The binder covered a mixed surface of helix, strand and loop on a 4Fe-4S ferredoxin-type domain-containing protein from Chloroflexota. Acidic side chains lay there among histidines, prolines, a tyrosine and exposed backbone groups.

Target sequence: MSANGKNLTAPWHGVPREEIDWHPTVVAERCMGCGLCVTSCGRNVFAFNYETKKAVVANPLHCMVGCSTCGTICDRDAIEFPSPGYVRHLIQEKKILRDVKKTIRENPEIYAFRVKK

Starting antibody Fv: VH: QVQLKQSGPGLVQPGGSLSITCTVSGFSLTSYGVHWVRQSPGKGLEWLGVIWYDGSTTYNTPFTSRLSINKDNSKSQVFFKMNSLQSNDTAIYYCARSGPGGRLPLDYWGQGTLVTVSA VL: DIQMTQSPVILSVSPGERVSFSCRASQSVSGVLHWYQQRTNGSPRLLIKYATILLSGIPSRFSGSGSGTDFTLSINSVESEDIADYYCQQAYRSPHTFGAGTKLELK

Modelled complex:
């Protein structure tokens, strides 16, 4: 269920979200319990365990595919993701580019670059 | 459909070598890792190692001196070789697939290869 | 190496009962805990990934919970097809390690 009314587990390019393993992992040994990842993620991926004083991944399927902002902001390097090529391999295996090329070709009124003003 | 098919059962003399070929279909070895896991009554399921999409390997520490995993991407085959087998190496050996990342699960498994090391 | 301890060794239940399988890690595995089902003469089959995520095609009577060191697999109404051995696996740190398994059988 979305925290702000959006479907945070919607399929990604037609792939069911539960089939996509893109989400953070908290390396507990390096987590200092600052809470920045918990409060910064707008998709409620993290929660805070007040007994251990560590961030935990509560809703991995809420993570936006390819997003790694939480890894960037953690100065203890406590947030890890699958291999850098994971999303590219997913795109190739599911033949996503074929569908995207069709979508772009068929919808110039939506996607065309527009000179503003 | 994803499949991993393993070469048939083996009888190995003590001190001998074991070779198993895992032939995959429904996915590319250039996009996935293939792990090897064995199962025995005494030790249960034991992770042996992995070969990644780029050909790099990681082996469980007790096996580093006697285990070699290789592949041929164009033939969709992964080759498992272990040397110096003893009776406690008797087990069912599996190959299993994962996505590209050490924390990803083993989502498809081969049928297993029973390997018996005679006394 | 991270030791995975499963309990109990055997669960005997009647059809329709709720059952829970325990898996404990010797140190935190940060939710990188996968559950497998193995039927007699079969290969392991992935059921749940990252402690809580059911794979497509797995019946909704299966669920997973836990974090850190203590994990639970549950079946809220056991069916005869669920007779199998169940294994947990941590993939948080190399080498990956498995529990010794819990056998589910019907009374």
């Amino acid at each position: 269920m979305s925290a702000n009314g959006k479907n945070l587990t919607a399929p990604w390019h037609g792939v069911p979200r539960e089939e996509i393993d893109w989400h953070p992992t908290v390396v507990a040994e390096r987590c200092m319990g600052c809470g920045l990842c918990v409060t910064s993620c707008g998709r409620n991926v993290f929660a805070f365990n007040y007994e251990t004083k560590k961030a935990v991944v509560a809703n991995p399927l809420h993570c936006m595919v390819g997003c790694s902002t939480c890894g960037t902001i953690c100065d203890r390097d406590a947030i890890e993701f699958p291999s850098p090529g994971y999303v590219r391999h997913l795109i190739q295996e599911k033949k996503i580019l074929r569908d995207v090329k069709k979508t772009i070709r068929e919808n110039p009124e939506i996607y065309a670059f527009r000179v503003k003003k | 459909q994803v499949q991993l098919k393993q070469s048939g059962p083996g009888l190995v003399q003590p001190g001998g070598s074991l070779s198993i070929t895992c032939t995959v279909s429904g996915f590319s070895l250039t996009s996935y890792g293939v792990h090897w896991v064995r199962q025995s009554p005494g030790k249960g399921l034991e992770w042996l190692g992995v070969i990644w999409y780029d050909g790099s390997t990681t082996y469980n520490t007790p096996f580093t001196s006697r285990l070699s995993i290789n592949k041929d991407n164009s033939k969709s085959q992964v080759f498992f070789k272990m040397n110096s087998l003893q009776s406690n190496d008797t087990a069912i050996y599996y190959c299993a697939r994962s996505g590209p990342g050490g924390r990803l699960p083993l989502d498809y498994w081969g049928q297993g290869t029973l390997v018996t090391v005679s006394a | 190496d991270i030791q995975m301890t499963q309990s109990p060794v055997i669960l005997s239940v009647s059809p329709g009962e709720r059952v829970s399988f325990s898996c404990r890690a010797s140190q935190s595995v940060s939710g990188v805990l996968h559950w497998y089902q193995q039927r007699t003469n079969g290969s392991p089959r992935l059921l749940i990934k990252y402690a809580t995520i059911l794979l497509s095609g797995i019946p909704s009577r299966f669920s997973g919970s836990g974090s850190g060191t203590d994990f639970t697999l549950s079946i809220n109404s056991v069916e005869s097809e669920d007779i199998a051995d169940y294994y947990c696996q941590q993939a948080y740190r190399s080498p990956h390690t498995f529990g010794a398994g819990t056998k589910l059988e019907l009374k």

Numbering runs sequentially along each chain; binder residues are marked VH or VL, and unmarked residues belong to the target. All structures were models, and the effects on binding were computed from them rather than measured.

## Design 1: VH 104

VH L104→M, in CDR-H3, was computed to be favorable. Methionine lay against the target's D21, P82 and Y86, as leucine had, while a hydrogen bond from the VH P100 backbone to S83 disappeared. The contacts did not explain the gain, though a flexible, unbranched chain may have fitted better. This design became the current lead.

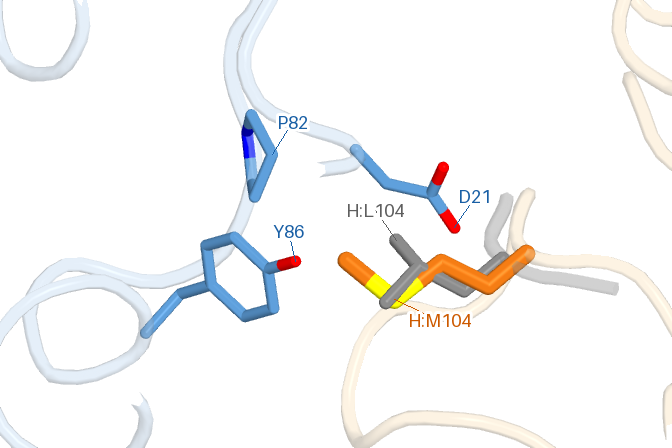
VH L104→M beside D21, P82 and Y86, with the old side chain gray, the new one orange and target residues blue. Each close-up shows one of several predicted models, with close polar atoms joined by dashes; the text counts only contacts that most of the models share.

## Design 2: VH 31, VL 50 and 56

VH S31→I + VL Y50→R + VL S56→A was expected to reduce affinity. Replacing the serines removed hydrogen bonds to H89 and E18, respectively, although isoleucine still touched H89. In CDR-L2, arginine kept tyrosine's contact with H23 and hydrogen-bonded to T25, but left D21. The new bond apparently did not offset the losses.

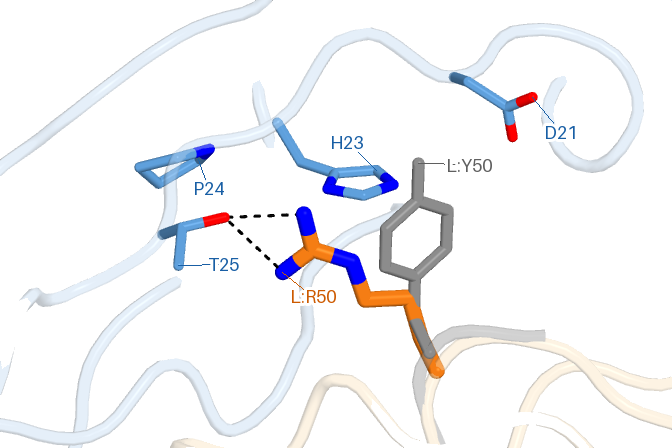
VL Y50→R with target D21, H23, P24 and T25.

## Design 3: VH 32, VL 53

VH Y32→L + VL I53→L was computed to be strongly unfavorable. The CDR-H1 tyrosine had rested against E93 and hydrogen-bonded to it, whereas the shorter, nonpolar leucine made no lasting contact. VL L53 retained P60 and L61 as partners, making the lost tyrosine the likelier cause.

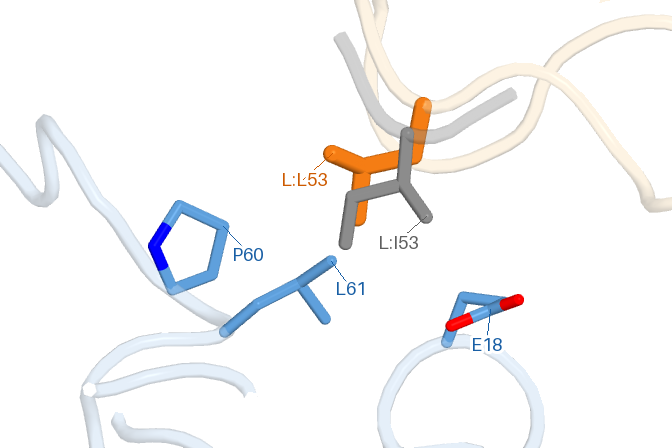
VL I53→L with target E18, P60 and L61.

## Design 4: VH 100, VL 96

VH P100→F + VL H96→E was expected to enhance affinity. Proline had touched only Y86, but the broad phenyl ring spread across S83, G85, Y86 and H89, plausibly burying more surface. Neither residue at VL 96 engaged the target steadily, and VL Y92 lost its packing against E29. Both changes entered the current lead, their separate contributions unresolved.

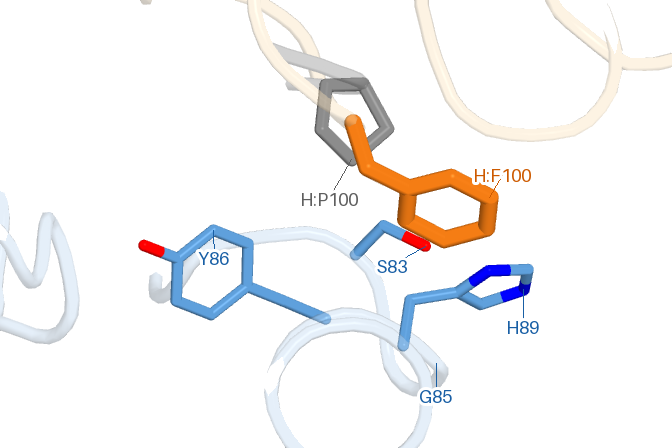
VH P100→F with target S83, G85, Y86 and H89.

## Design 5: VH 104

On its own, VH M104→I proved unfavorable in the computation. Isoleucine held Y86 but lost D21 and P82. Since leucine had also spanned this patch, hydrophobicity alone seemed insufficient: branching next to the backbone probably restricted the side chain's reach.

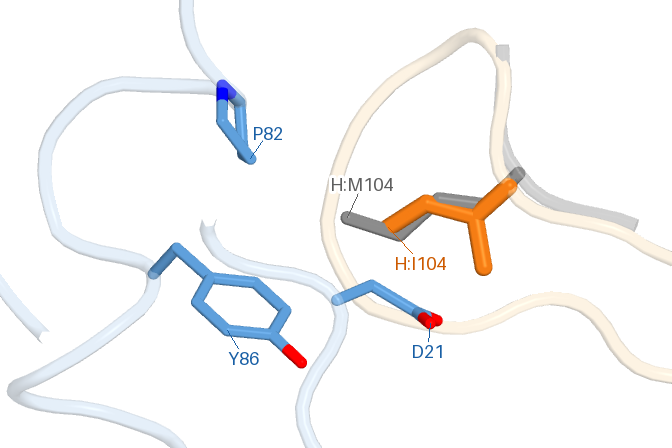
VH M104→I with target D21, P82 and Y86.

## Design 6: VH 32, 104 and 105

A large reduction in affinity was expected from VH Y32→N + VH M104→K + VH P105→V. No reliable binding arrangement emerged, so new contacts could not be read. Asparagine may have been too short for E93, and lysine brought charge to the patch around P82 and Y86. The proline had only grazed D21 but may have shaped CDR-H3.

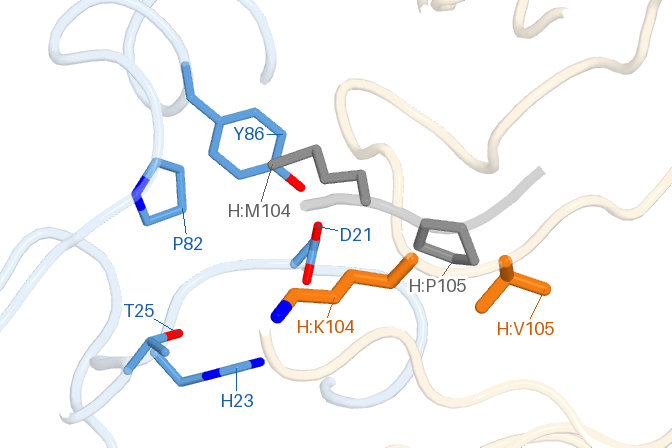
VH M104→K + VH P105→V with target D21, H23, T25, P82 and Y86.

## Design 7: VH 103, VL 56 and 92

VH R103→D + VL S56→G + VL Y92→R was computed to be highly unfavorable, and the antibody's placement became uncertain. VH R103 had formed a salt bridge with E80, which aspartate would tend to repel. VL Y92 had lain on T25 and hydrogen-bonded to E29 and the A28 backbone. VL S56 had by then only brushed the target, so the other changes seemed more consequential.

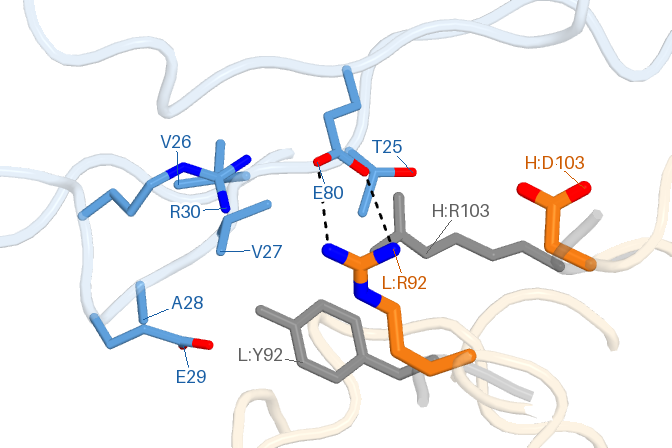
VL Y92→R + VH R103→D with target T25 through R30 and E80.

## Design 8: VH 32, VL 49

VH Y32→W + VL K49→D was expected to reduce affinity sharply. The framework lysine had paired with D21 and hydrogen-bonded to the E18 backbone, roles unsuited to a negative side chain. Tryptophan remained aromatic but lacked the hydroxyl available to E93. Without a dependable model of the complex, both explanations remained inferences.

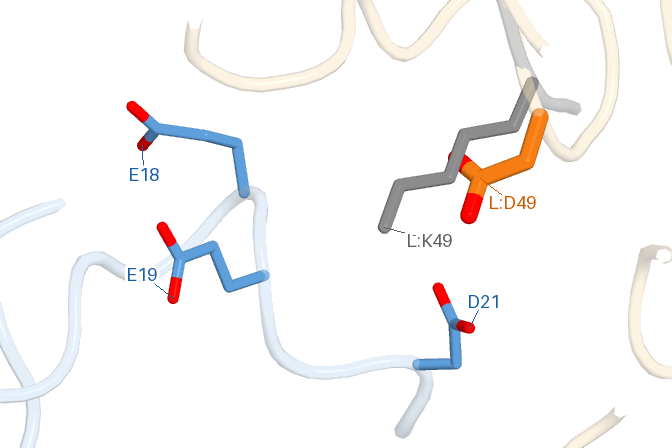
VL K49→D with target E18, E19 and D21.

## Design 9: VH 100 and 103

The computation found VH F100→I + VH R103→N strongly unfavorable. Isoleucine kept S83, Y86 and H89 but lost G85. Neutral asparagine hydrogen-bonded to T25, giving up arginine's salt bridge with E80. Although VH Y53 gained contact with H89, the lost charge pair and smaller hydrophobic face probably mattered more.

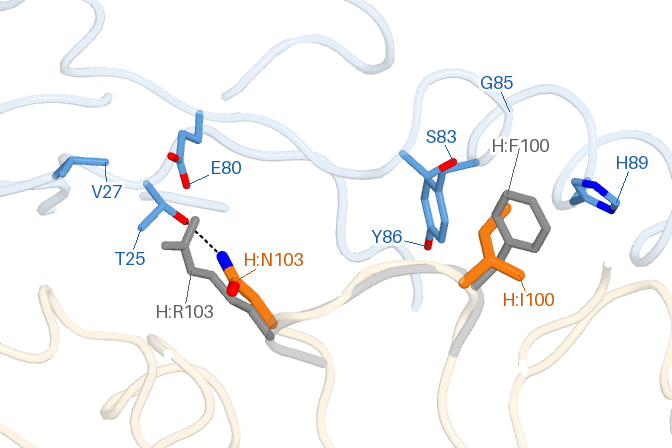
VH F100→I + VH R103→N with target T25, V27, E80, S83, G85, Y86 and H89.

## Design 10: VH 33 and 99, VL 31

VH G33→D + VH G99→N + VL G31→I was expected to enhance affinity. None of these glycines had steadily touched the target. The CDR-L1 isoleucine now met V57 and P60, a natural nonpolar match; VH N99 skimmed Y86 and H89, and VH D33 made no stable contact.

Elsewhere, VH G101 formed a backbone-to-backbone hydrogen bond with S83, VH S31 settled against H89, and VL I53 reached E18. Added packing and loop adjustment may both have helped, and all three changes passed into the current lead.

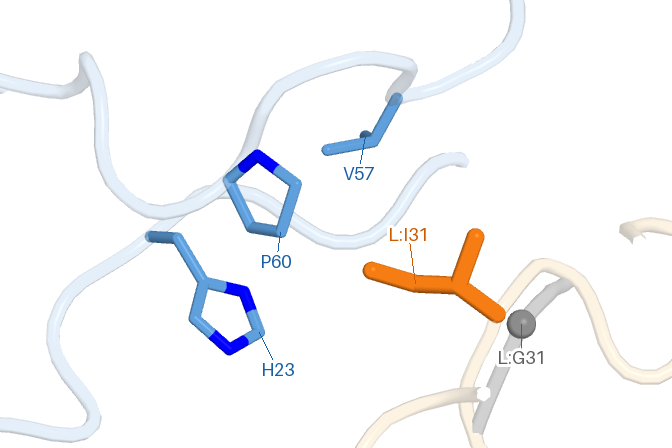
VL G31→I with target H23, V57 and P60.

## Design 11: VH 58, 103 and 106

VH T58→D + VH R103→P + VH L106→F was computed to be very unfavorable and yielded no trustworthy pose. Of the replaced residues, only arginine had consistently engaged the target, at T25 and E80. Proline could not supply its salt bridge and may have distorted CDR-H3, though indirect effects of the other changes remained possible.

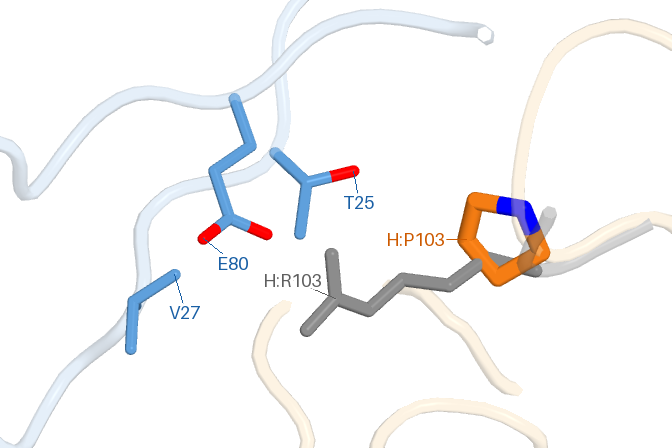
VH R103→P laid onto the earlier design's pose, with target T25, V27 and E80.

## Design 12: VL 28 and 32

Reduced affinity was expected for VL S28→A + VL V32→E. Position 28 remained marginal, while glutamate packed and hydrogen-bonded against T25, which valine had scarcely reached. VL I31 gained H23, but VL Y92 lost its A28 backbone bond and E29 packing, and VL I53 left E18. A local gain thus appeared to unsettle established contacts.

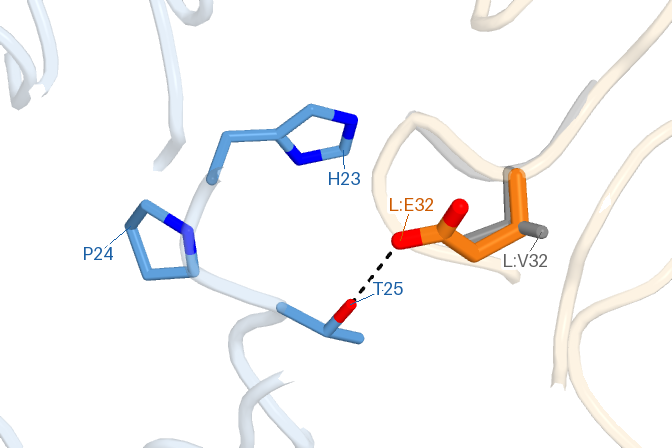
VL V32→E with target H23, P24 and T25.

## Design 13: VL 49, 92 and 93

VL K49→V + VL Y92→N + VL R93→K was computed to be markedly unfavorable, with no convincing docking geometry. Valine could not form the salt bridge to D21, and asparagine lacked the ring that had covered T25, V27 and E29. Lysine preserved the charge with which VL R93 had paired with E29, making it the mildest change chemically.

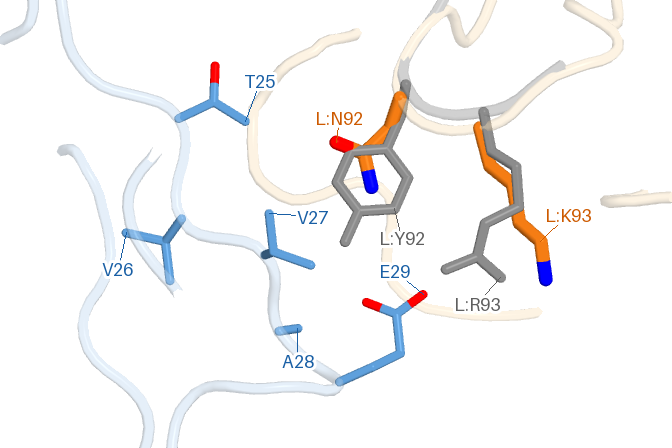
VL Y92→N + VL R93→K laid onto the earlier design's pose, with target T25 through E29.

## Design 14: VH 32, VL 92 and 93

VH Y32→L + VL Y92→S + VL R93→L was expected to reduce affinity greatly, and the binding mode was left unresolved. The changes removed the tyrosine that had met H89 and E93, along with the CDR-L3 ring and charge around E29. Serine offered a hydroxyl, but presumably without tyrosine's reach.

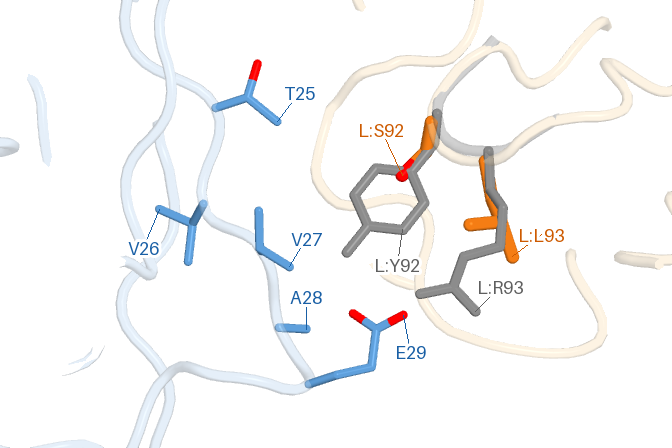
VL Y92→S + VL R93→L laid onto the earlier design's pose, with target T25 through E29.

## Design 15: VH 31, VL 31 and 96

For VH S31→D + VL I31→P + VL E96→H, the computed effect was strongly unfavorable. The serine had hydrogen-bonded to H89, and the isoleucine had covered V57 and P60; VL 96 had lacked a steady partner. Aspartate added charge to an acidic interface, and proline may have bent CDR-L1, but the pose was too uncertain to confirm either explanation.

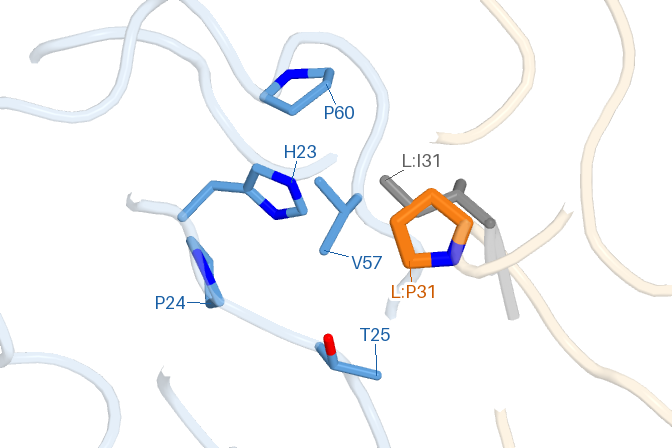
VL I31→P with target H23, P24, T25, V57 and P60.

## Design 16: VH 32, VL 30

VH Y32→F + VL S30→Y was expected to reduce affinity substantially and gave no credible arrangement of the complex. Phenylalanine lacked the hydroxyl for bonding to E93, while a bulky tyrosine replaced the serine that had hydrogen-bonded to the V26 backbone. Either the missing bond or crowding could have been responsible.

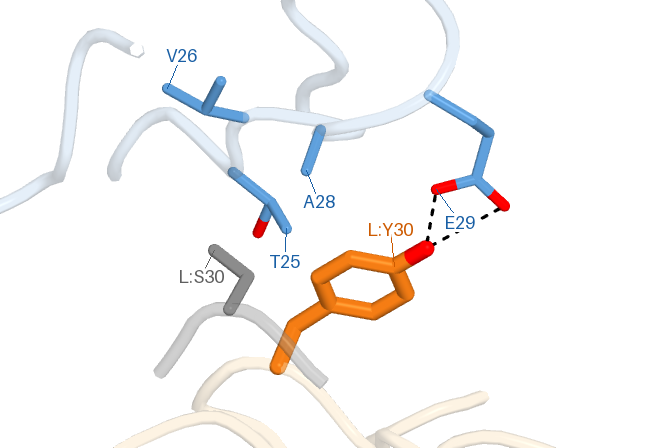
VL S30→Y with target T25, V26, A28 and E29.

## What the predictions favored

Design 10 was the best overall, computed to be far more favorable than the start, with a confidently modelled interface. It carried VH G33→D + VH G99→N + VH P100→F + VH L104→M + VL G31→I + VL H96→E.

Final Fv: VH: QVQLKQSGPGLVQPGGSLSITCTVSGFSLTSYDVHWVRQSPGKGLEWLGVIWYDGSTTYNTPFTSRLSINKDNSKSQVFFKMNSLQSNDTAIYYCARSNFGGRMPLDYWGQGTLVTVSA VL: DIQMTQSPVILSVSPGERVSFSCRASQSVSIVLHWYQQRTNGSPRLLIKYATILLSGIPSRFSGSGSGTDFTLSINSVESEDIADYYCQQAYRSPETFGAGTKLELK

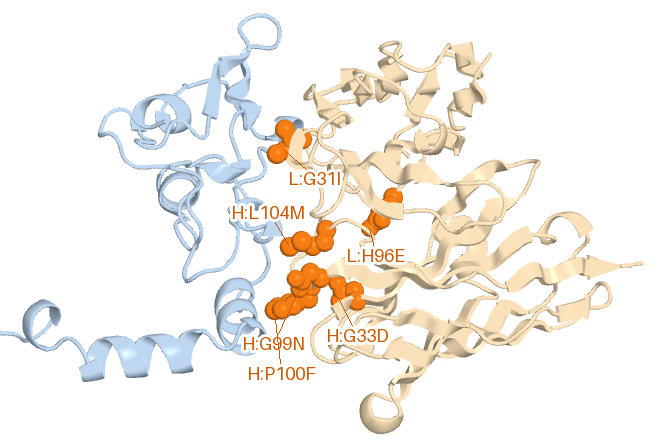
The final complex, with the target pale blue, the binder pale orange and side chains that differ from the start as orange spheres.

The predictions favored positive side chains facing the target's acids: VH R103 at E80, VL K49 at D21 and VL R93 at E29. Tyrosines at VH 32 and VL 92 combined packing with hydrogen bonds to E93 and E29, while small hydroxyl side chains at VH 31 and VL 30 served H89 and the V26 backbone. Hydrophobic coverage came from aromatic VH F100 over Y86 and H89, flexible VH M104 across P82 and Y86, and VL I31 on V57 and P60.

Only the preference at VH 104, methionine over leucine or isoleucine, was tested in isolation. The combined changes argued against removing or reversing the positive charges, replacing the hydrogen-bonding tyrosines, putting proline into contact positions, or adding a polar contact at the expense of its neighbors.